# Antibody recognition of a zinc ribbon protein

The target is a zinc ribbon protein from Pseudomonadota, possibly a single domain of it.

Target sequence: MMIPKNGSHVTAPFVSRYLIAHACFACRRSWKLPVLFGGVGEGGRSCPACGGGLCLMGRSFKAPKRTDVAQWRKVEALWRRGYRFWSYRSHPGAEPLPATLKEVSGFLRRNPDHPMRLKPARAAAGWR

The binder is an antibody Fv that starts as: VH: EVTLKESGPALVKPTQTLTLTCTFSGFSFSTANLLIGWIRQPPGKALEWLANIWSSNAKRYNPSLKNRLTISKDTSKNQVVLTMTNMDPVDTATYYCARDDGLALDVWGQGTMVTVSS VL: DIQMTQSPSSLSASVGDRVTITCLASEDIAASLAWYQQKPGKAPKLLIYAADKLQSGVPSRFSGSGSGTDYTLTISSLQPEDFATYYCQQDLSAEFTFGGGTKVEIK

Predicted complex (target, then binder):
Amino acid sequence: MMIPKNGSHVTAPFVSRYLIAHACFACRRSWKLPVLFGGVGEGGRSCPACGGGLCLMGRSFKAPKRTDVAQWRKVEALWRRGYRFWSYRSHPGAEPLPATLKEVSGFLRRNPDHPMRLKPARAAAGWR
Amino acid sequence: EVTLKESGPALVKPTQTLTLTCTFSGFSFSTANLLIGWIRQPPGKALEWLANIWSSNAKRYNPSLKNRLTISKDTSKNQVVLTMTNMDPVDTATYYCARDDGLALDVWGQGTMVTVSS
Amino acid sequence: DIQMTQSPSSLSASVGDRVTITCLASEDIAASLAWYQQKPGKAPKLLIYAADKLQSGVPSRFSGSGSGTDYTLTISSLQPEDFATYYCQQDLSAEFTFGGGTKVEIK
């Protein structure tokens, strides 16, 4: 059985050294929180404003203005496709994330294996 | 093979709370871009999305129903649970759970019919 | 909230016909659109994702196109097994919405 690689091996759980951006797409708000890596059965974090689940974004995430609906839709679309907002330092040749919503579909077509993208379950499991 | 199966009561009285369970197999619900969603369909009517839960435990709800819905998961049991409060005859529908692999809802359960009547 | 308007609501066609179904989004959805086929008493089945990508195992007579707000599902030569109801669905927002459906009936 081939187990997909997630970028790190499972080790003892640890808390990140720095705060990492999380977003609530329902509220269009962002909070920086410590992250427990490697924990099993850990639930997500709750949005302080609405009580909903927070989405882990990444250390390099810059939250759009709350009223900029198009930018929030762009960010959510990328997040849903497995993109996370980490530093490009180790991936200087990777295409930058798109600046506008209109550019998202082209970006996704050009980048089936982008380093900022978590691998989809189909590819990881060999499922059709 | 990826499979999902819905379970729950076939008949619910008005005002009662509906609890539905989606039991899945053939994949690990640990990849962060995976989600399981609930969709319902009243007889002869269109599909209506209800709620999503991601493997990360992020959640989204249909805004018109969000005060009535709660979605949760138990990864040790391979289950996702939907609770819907204050059921009404208009909520009579087939309820589906489905997996989205980060691209689309690619695998659906067979659905479970829930009738709400006195 | 993104509304999806699907047309027509029903159509009658013969085997071999070219069938076109349209889906209009209330705002630009950046090709974040899927098409599903549903037969009576069965769960929906994914046909097309990302507006124009054919799901594995789906016959090549099915195709999707469109951009922005306007999207189309085409069946190039209708087969007997294609008589079903078809739904579009946007997934740009994680608050998914479906079109109202198009019932394709045998003439």

The site spans helices and neighboring loops. It presents Arg73, Arg80, Arg81 and Arg122 alongside acidic Glu76 and aromatic Phe25 and Trp79. Target residues carry no prefix, while H: and L: mark the antibody's heavy and light chains, each numbered sequentially.

All structures and binding effects here are computed, and none has been tested experimentally. Each trial edits the current lead, the best design so far.

## Trial 1: H:Asn57Asp

H:Asn57, in CDR-H2, rests against Gly43. Against the current lead, the H:Asn57Asp variant roughly ties on predicted affinity. Aspartate lies against Gly44 instead and forms no salt bridge, which may explain why its charge adds little. The edit is dropped.

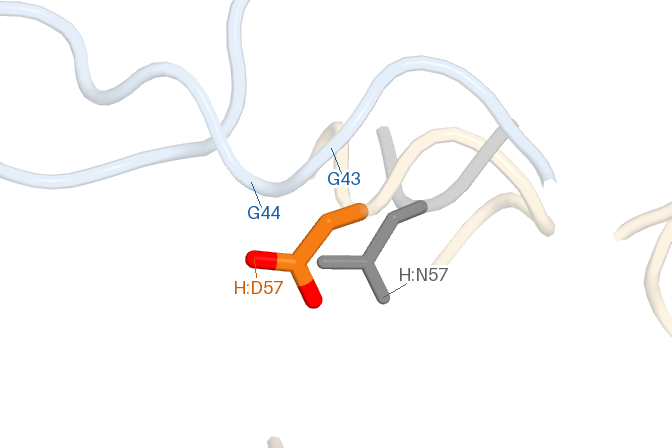
H:Asn57Asp beside Gly43 and Gly44, with the old side chain gray, the new one orange and target residues blue. In every panel, a dashed line is a polar contact in that particular model; only those that persist from model to model count as bonds in the text.

## Trial 2: L:Ala50Trp/L:Phe96Gln

L:Ala50 in CDR-L2 has no consistent target contact, while L:Phe96 in CDR-L3 lies against Arg80. Predicted binding by the L:Ala50Trp/L:Phe96Gln variant trails that of the current lead. Tryptophan reaches Leu108 and makes a backbone hydrogen bond to Arg109, but glutamine only grazes Arg80. The pose shifts, breaking the salt bridges from H:Arg60 to Glu76 and H:Asp101 to Arg122. These losses probably outweigh the gains, and neither edit is kept.

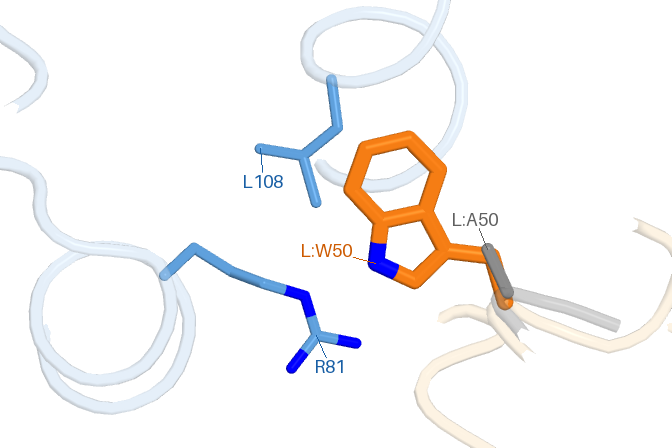
L:Ala50Trp with Arg81 and Leu108.

## Trial 3: H:Arg60Glu

H:Arg60 in CDR-H2 leans on Phe25 and forms a salt bridge with Glu76. The computed effect of H:Arg60Glu on binding, judged against the current lead, is a large reduction. Glutamate finds no stable partner. Reversing the charge likely turns attraction to Glu76 into repulsion, and the contact with Phe25 goes too. Arginine stays.

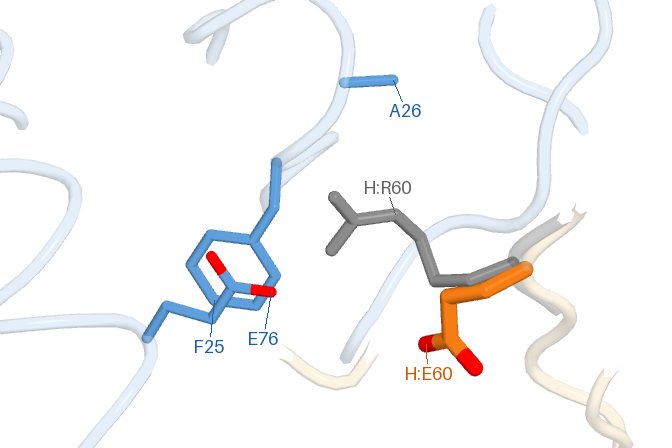
H:Arg60Glu with Phe25, Ala26 and Glu76.

## Trial 4: L:Ser93Tyr

L:Ser93 in CDR-L3 only brushes Arg73 and Glu76. The binder with L:Ser93Tyr is predicted to be a stronger hit than the current lead. Tyrosine settles against both residues and Ala77, although L:Ile2 and L:Glu27 lose their packing against Arg73. The ring plausibly covers helix surface that serine is too small to reach. This variant becomes the current lead.

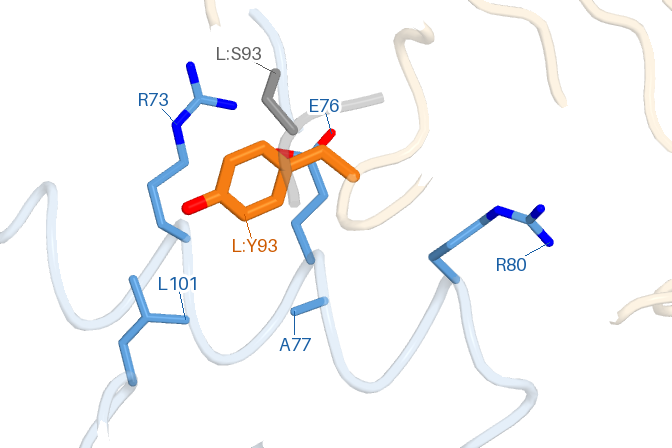
L:Ser93Tyr with Arg73, Glu76 and Ala77.

## Trial 5: H:Asp100Phe/L:Leu92Asn

H:Asp100 in CDR-H3 forms a salt bridge with Arg80, and L:Leu92 in CDR-L3 contacts Ala77. The predicted binding outlook for H:Asp100Phe/L:Leu92Asn is strongly negative relative to the current lead. The antibody cannot be placed reliably, so its new contacts are unknown. Removing either a charge pair or a nonpolar contact could be responsible, and both edits are discarded.

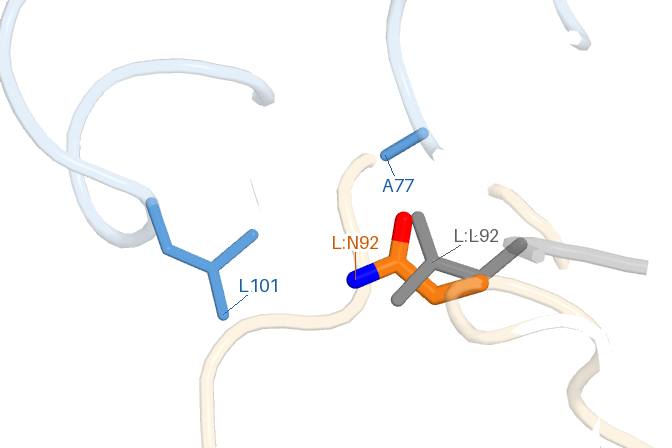
L:Leu92Asn with Ala77 and Leu101.

## Trial 6: H:Trp54Ile/L:Gln55Glu

H:Trp54 in CDR-H2 sits against Trp79, and L:Gln55 in CDR-L2 hydrogen-bonds to Arg122. Our model suggests that H:Trp54Ile/L:Gln55Glu enhances recognition of the target over the current lead.

Isoleucine keeps the Trp79 contact, and glutamate forms a salt bridge with Arg122. The pose shifts: H:Asn33 gains hydrogen bonds to Arg80 and Arg84, and H:Leu35 meets Arg80, while L:Asp91 loses contacts there. Both the added charge pair and a closer fit around the smaller isoleucine may help, but their shares cannot be separated. Both edits are carried forward.

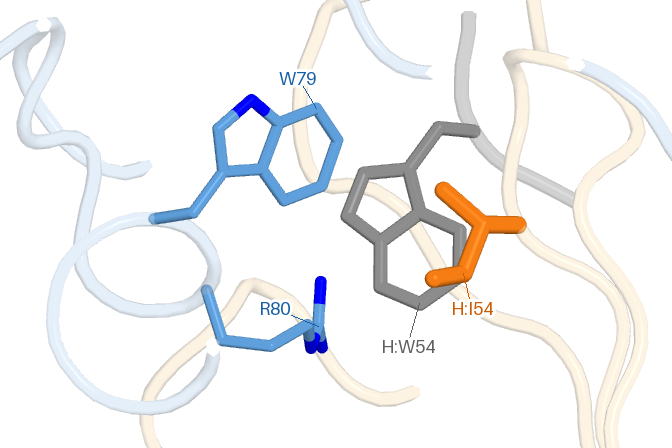
H:Trp54Ile with Trp79 and Arg80.

## Trial 7: H:Ser56Lys/L:Glu27Gly

H:Ser56 in CDR-H2 skims Gly53, Leu54, Cys55 and Trp79, while L:Glu27 in CDR-L1 forms a salt bridge with Arg73. Against the current lead, the H:Ser56Lys/L:Glu27Gly variant loses heavily on predicted affinity. Lysine reaches Gly44, glycine gives up the bridge, and H:Asn33 and H:Leu35 lose contacts with Arg80. Removing an acid while adding a base probably suits this arginine-rich site poorly. Neither edit is kept.

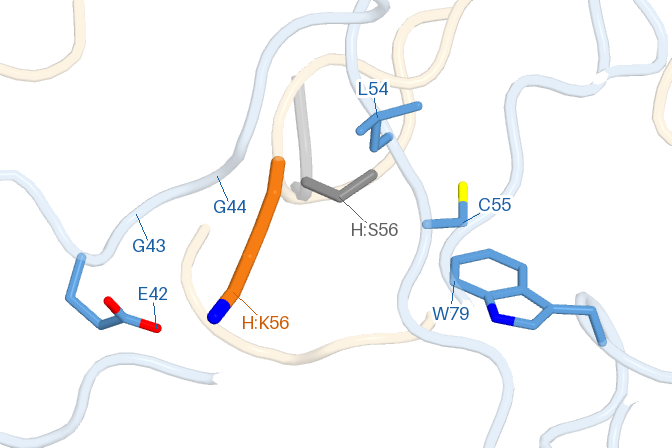
H:Ser56Lys with Gly44, Leu54, Cys55 and Trp79.

## Trial 8: H:Leu103Asn

H:Leu103 in CDR-H3 nestles against Pro120 and Arg122. Modeled binding by the H:Leu103Asn variant falls short of that of the current lead. Asparagine makes only glancing contact with Arg117 and Pro120, and H:Asp101 and H:Asp106 lose their packing against Arg122. Leucine, which stays, seems to supply a nonpolar surface that helps seat this arginine among the acids.

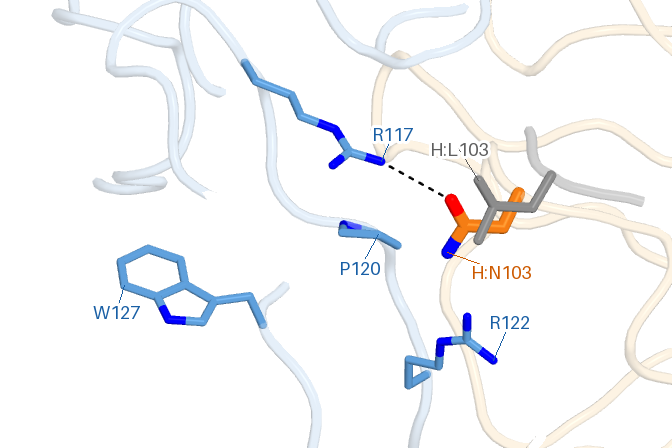
H:Leu103Asn with Arg117, Pro120 and Arg122.

## Trial 9: L:Tyr93Arg

L:Tyr93 now lies against Arg73 and Glu76 and hydrogen-bonds to Arg73. Judged against the current lead, the expected effect of L:Tyr93Arg is a reduction in binding. Arginine still touches both residues, but puts a positive charge near Arg73 in place of the hydrogen bond. Repulsion is a likely cause, and tyrosine is retained.

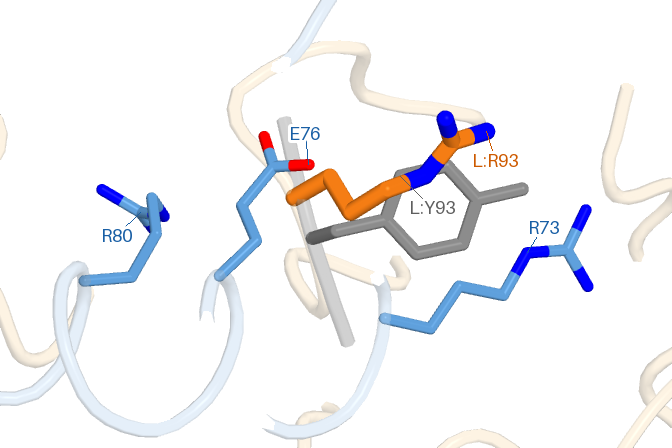
L:Tyr93Arg with Arg73, Glu76 and Arg80.

## Trial 10: H:Leu35Gly

H:Leu35 in CDR-H1 presses against Arg80. The binder with H:Leu35Gly is predicted to be a far weaker hit than the current lead. Glycine makes no lasting contact, and the pose shifts, separating H:Arg60 from Phe25 and Ala26. New contacts elsewhere, including a salt bridge from L:Asp91 to Arg80, apparently fail to compensate. Leucine's bulk may brace the whole arrangement, and it stays.

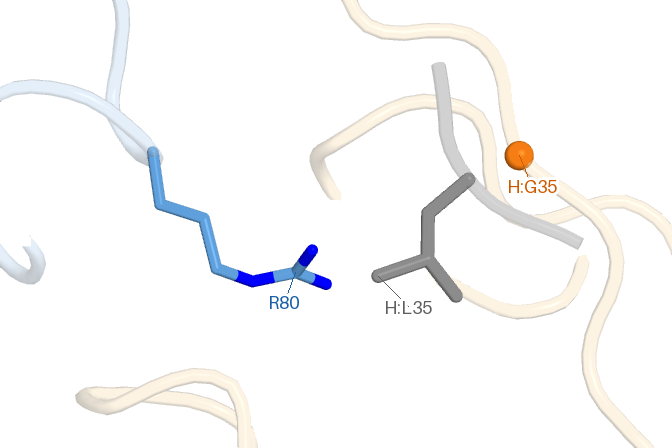
H:Leu35Gly with Arg80.

## Trial 11: L:Tyr49Trp

The framework residue L:Tyr49 lightly touches Arg122 and Trp127. For L:Tyr49Trp, the computed binding outlook is likely neutral relative to the current lead. The larger ring rests on Gly126, a contact that seems too peripheral to matter. The edit is not adopted.

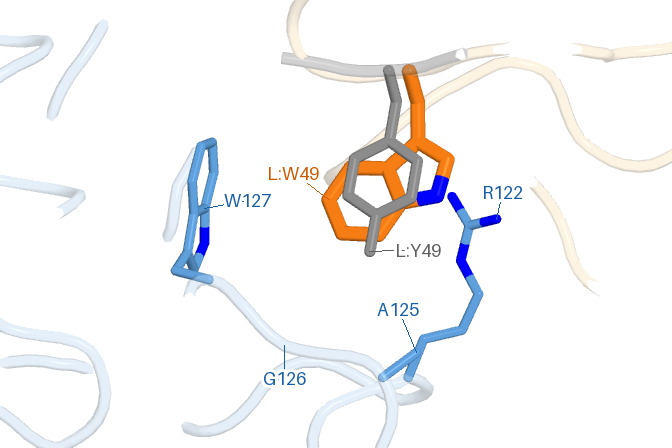
L:Tyr49Trp with Arg122, Gly126 and Trp127.

## Trial 12: H:Ser56Asn

H:Ser56 still makes only faint contact with Gly53, Leu54, Cys55 and Trp79. Our model suggests that H:Ser56Asn improves recognition of the target compared with the current lead. Asparagine hydrogen-bonds to the backbone of Leu54, with no contact changes elsewhere. Its amide probably spans a gap that the shorter serine cannot. The edit joins the current lead.

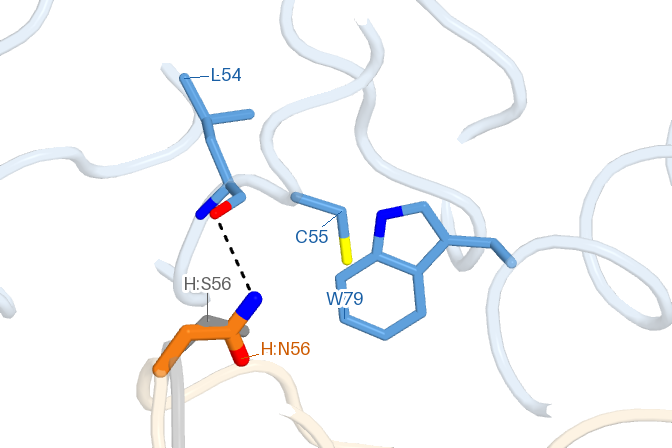
H:Ser56Asn with Leu54, Cys55 and Trp79.

## Trial 13: H:Asn33Gln

H:Asn33 in CDR-H1 hydrogen-bonds to Arg84 and the backbone of Trp79 and Arg80, while its own backbone bonds to Arg80. Against the current lead, the H:Asn33Gln variant is about level on predicted affinity. Glutamine keeps the bond from its own backbone and trades the others for contact with Gly82 and a bond to the Lys119 backbone. The exchange appears roughly even, and asparagine remains.

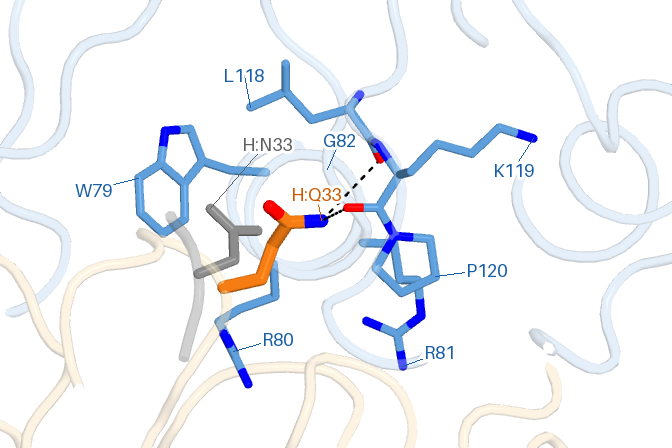
H:Asn33Gln with Trp79, Arg80, Gly82 and Lys119.

## Trial 14: H:Leu34Phe/L:Tyr93Arg

H:Leu34 in CDR-H1 contacts Ala121, while L:Tyr93 covers Arg73 and Glu76 and hydrogen-bonds to the former. Predicted binding by the H:Leu34Phe/L:Tyr93Arg variant trails far behind that of the current lead. Phenylalanine scarcely meets Ala121, and arginine again brings like charge near Arg73. The loss is larger than with L:Tyr93Arg alone, hinting that phenylalanine adds a cost, although that earlier trial lacks H:Ser56Asn. Neither edit is kept.

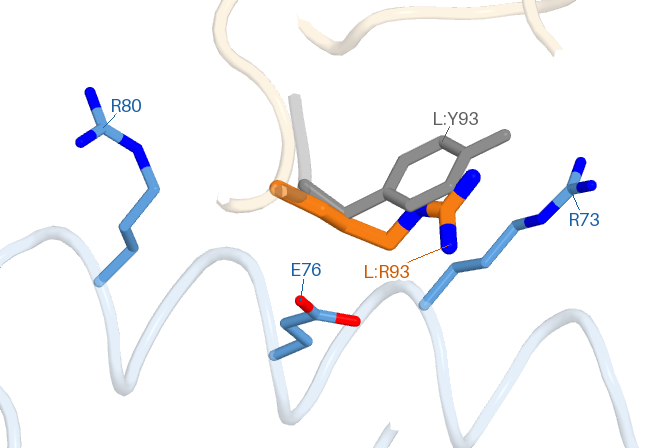
L:Tyr93Arg with Arg73, Glu76 and Arg80.

## Trial 15: H:Arg60Gln/L:Asp91Glu

H:Arg60 contacts Phe25 and Ala26 and pairs with Glu76. L:Asp91 in CDR-L3 holds Arg81 through a salt bridge and a backbone hydrogen bond. The modeled effect of H:Arg60Gln/L:Asp91Glu on binding, judged against the current lead, is a large reduction. Glutamine has no steady partner, and the longer acid pairs with Arg80 instead. As with H:Arg60Glu, losing arginine's contacts is a plausible cause, but L:Asp91Glu may contribute. Both edits are dropped.

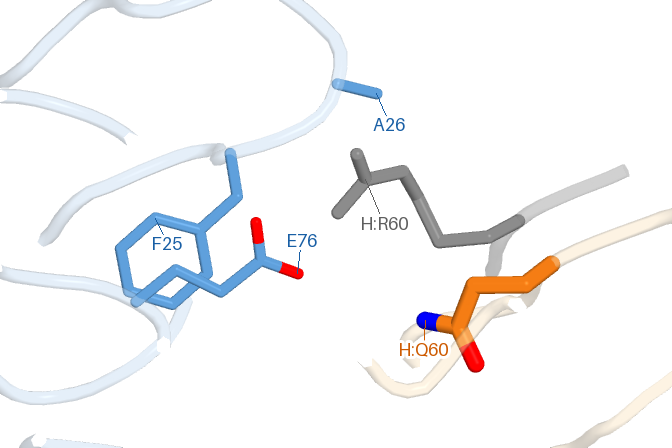
H:Arg60Gln with Phe25, Ala26 and Glu76.

## The resulting design: H:Trp54Ile/H:Ser56Asn/L:Gln55Glu/L:Ser93Tyr

The best design overall is the variant from trial 12, which is predicted to bind far better than the start.

Final sequence: VH: EVTLKESGPALVKPTQTLTLTCTFSGFSFSTANLLIGWIRQPPGKALEWLANIISNNAKRYNPSLKNRLTISKDTSKNQVVLTMTNMDPVDTATYYCARDDGLALDVWGQGTMVTVSS VL: DIQMTQSPSSLSASVGDRVTITCLASEDIAASLAWYQQKPGKAPKLLIYAADKLESGVPSRFSGSGSGTDYTLTISSLQPEDFATYYCQQDLYAEFTFGGGTKVEIK

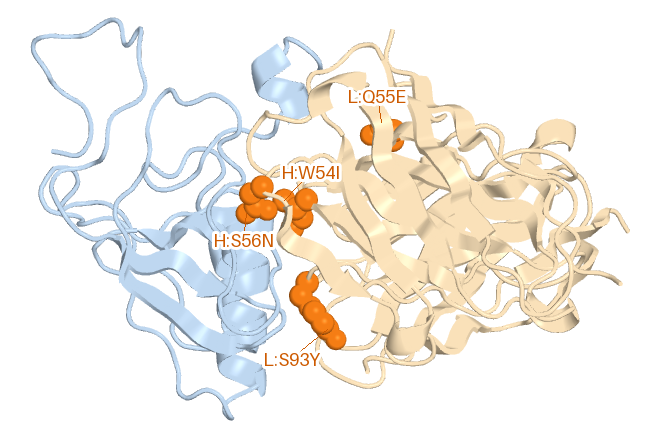
The whole final complex, with the target pale blue, the binder pale orange and side chains that differ from the start as orange spheres.

## What this target wants from a binder

The predictions favor acids facing the target's arginines: L:Glu27 at Arg73, H:Asp100 at Arg80, L:Asp91 at Arg81, and H:Asp101, H:Asp106 and L:Glu55 around Arg122. Support for these comes from modeled contacts and paired edits. The charge preference reverses opposite Glu76, where H:Arg60 supplies a salt bridge and also reaches Phe25.

They also favor nonpolar bulk beside those charge pairs, with H:Leu35 against Arg80, H:Leu103 against Pro120 and Arg122, and the L:Tyr93 ring over Arg73 and Glu76. H:Ile54 suffices against Trp79, at least alongside L:Glu55. Exposed target backbone suits neutral amides, namely H:Asn56 and either asparagine or glutamine at H:33.

The changes to avoid, on these predictions, are positive charge near Arg73, loss of H:Arg60, and small or polar replacements for the leucines that support Arg80 and Arg122. An acid at H:57 or a larger ring at L:49 offers no clear expected gain.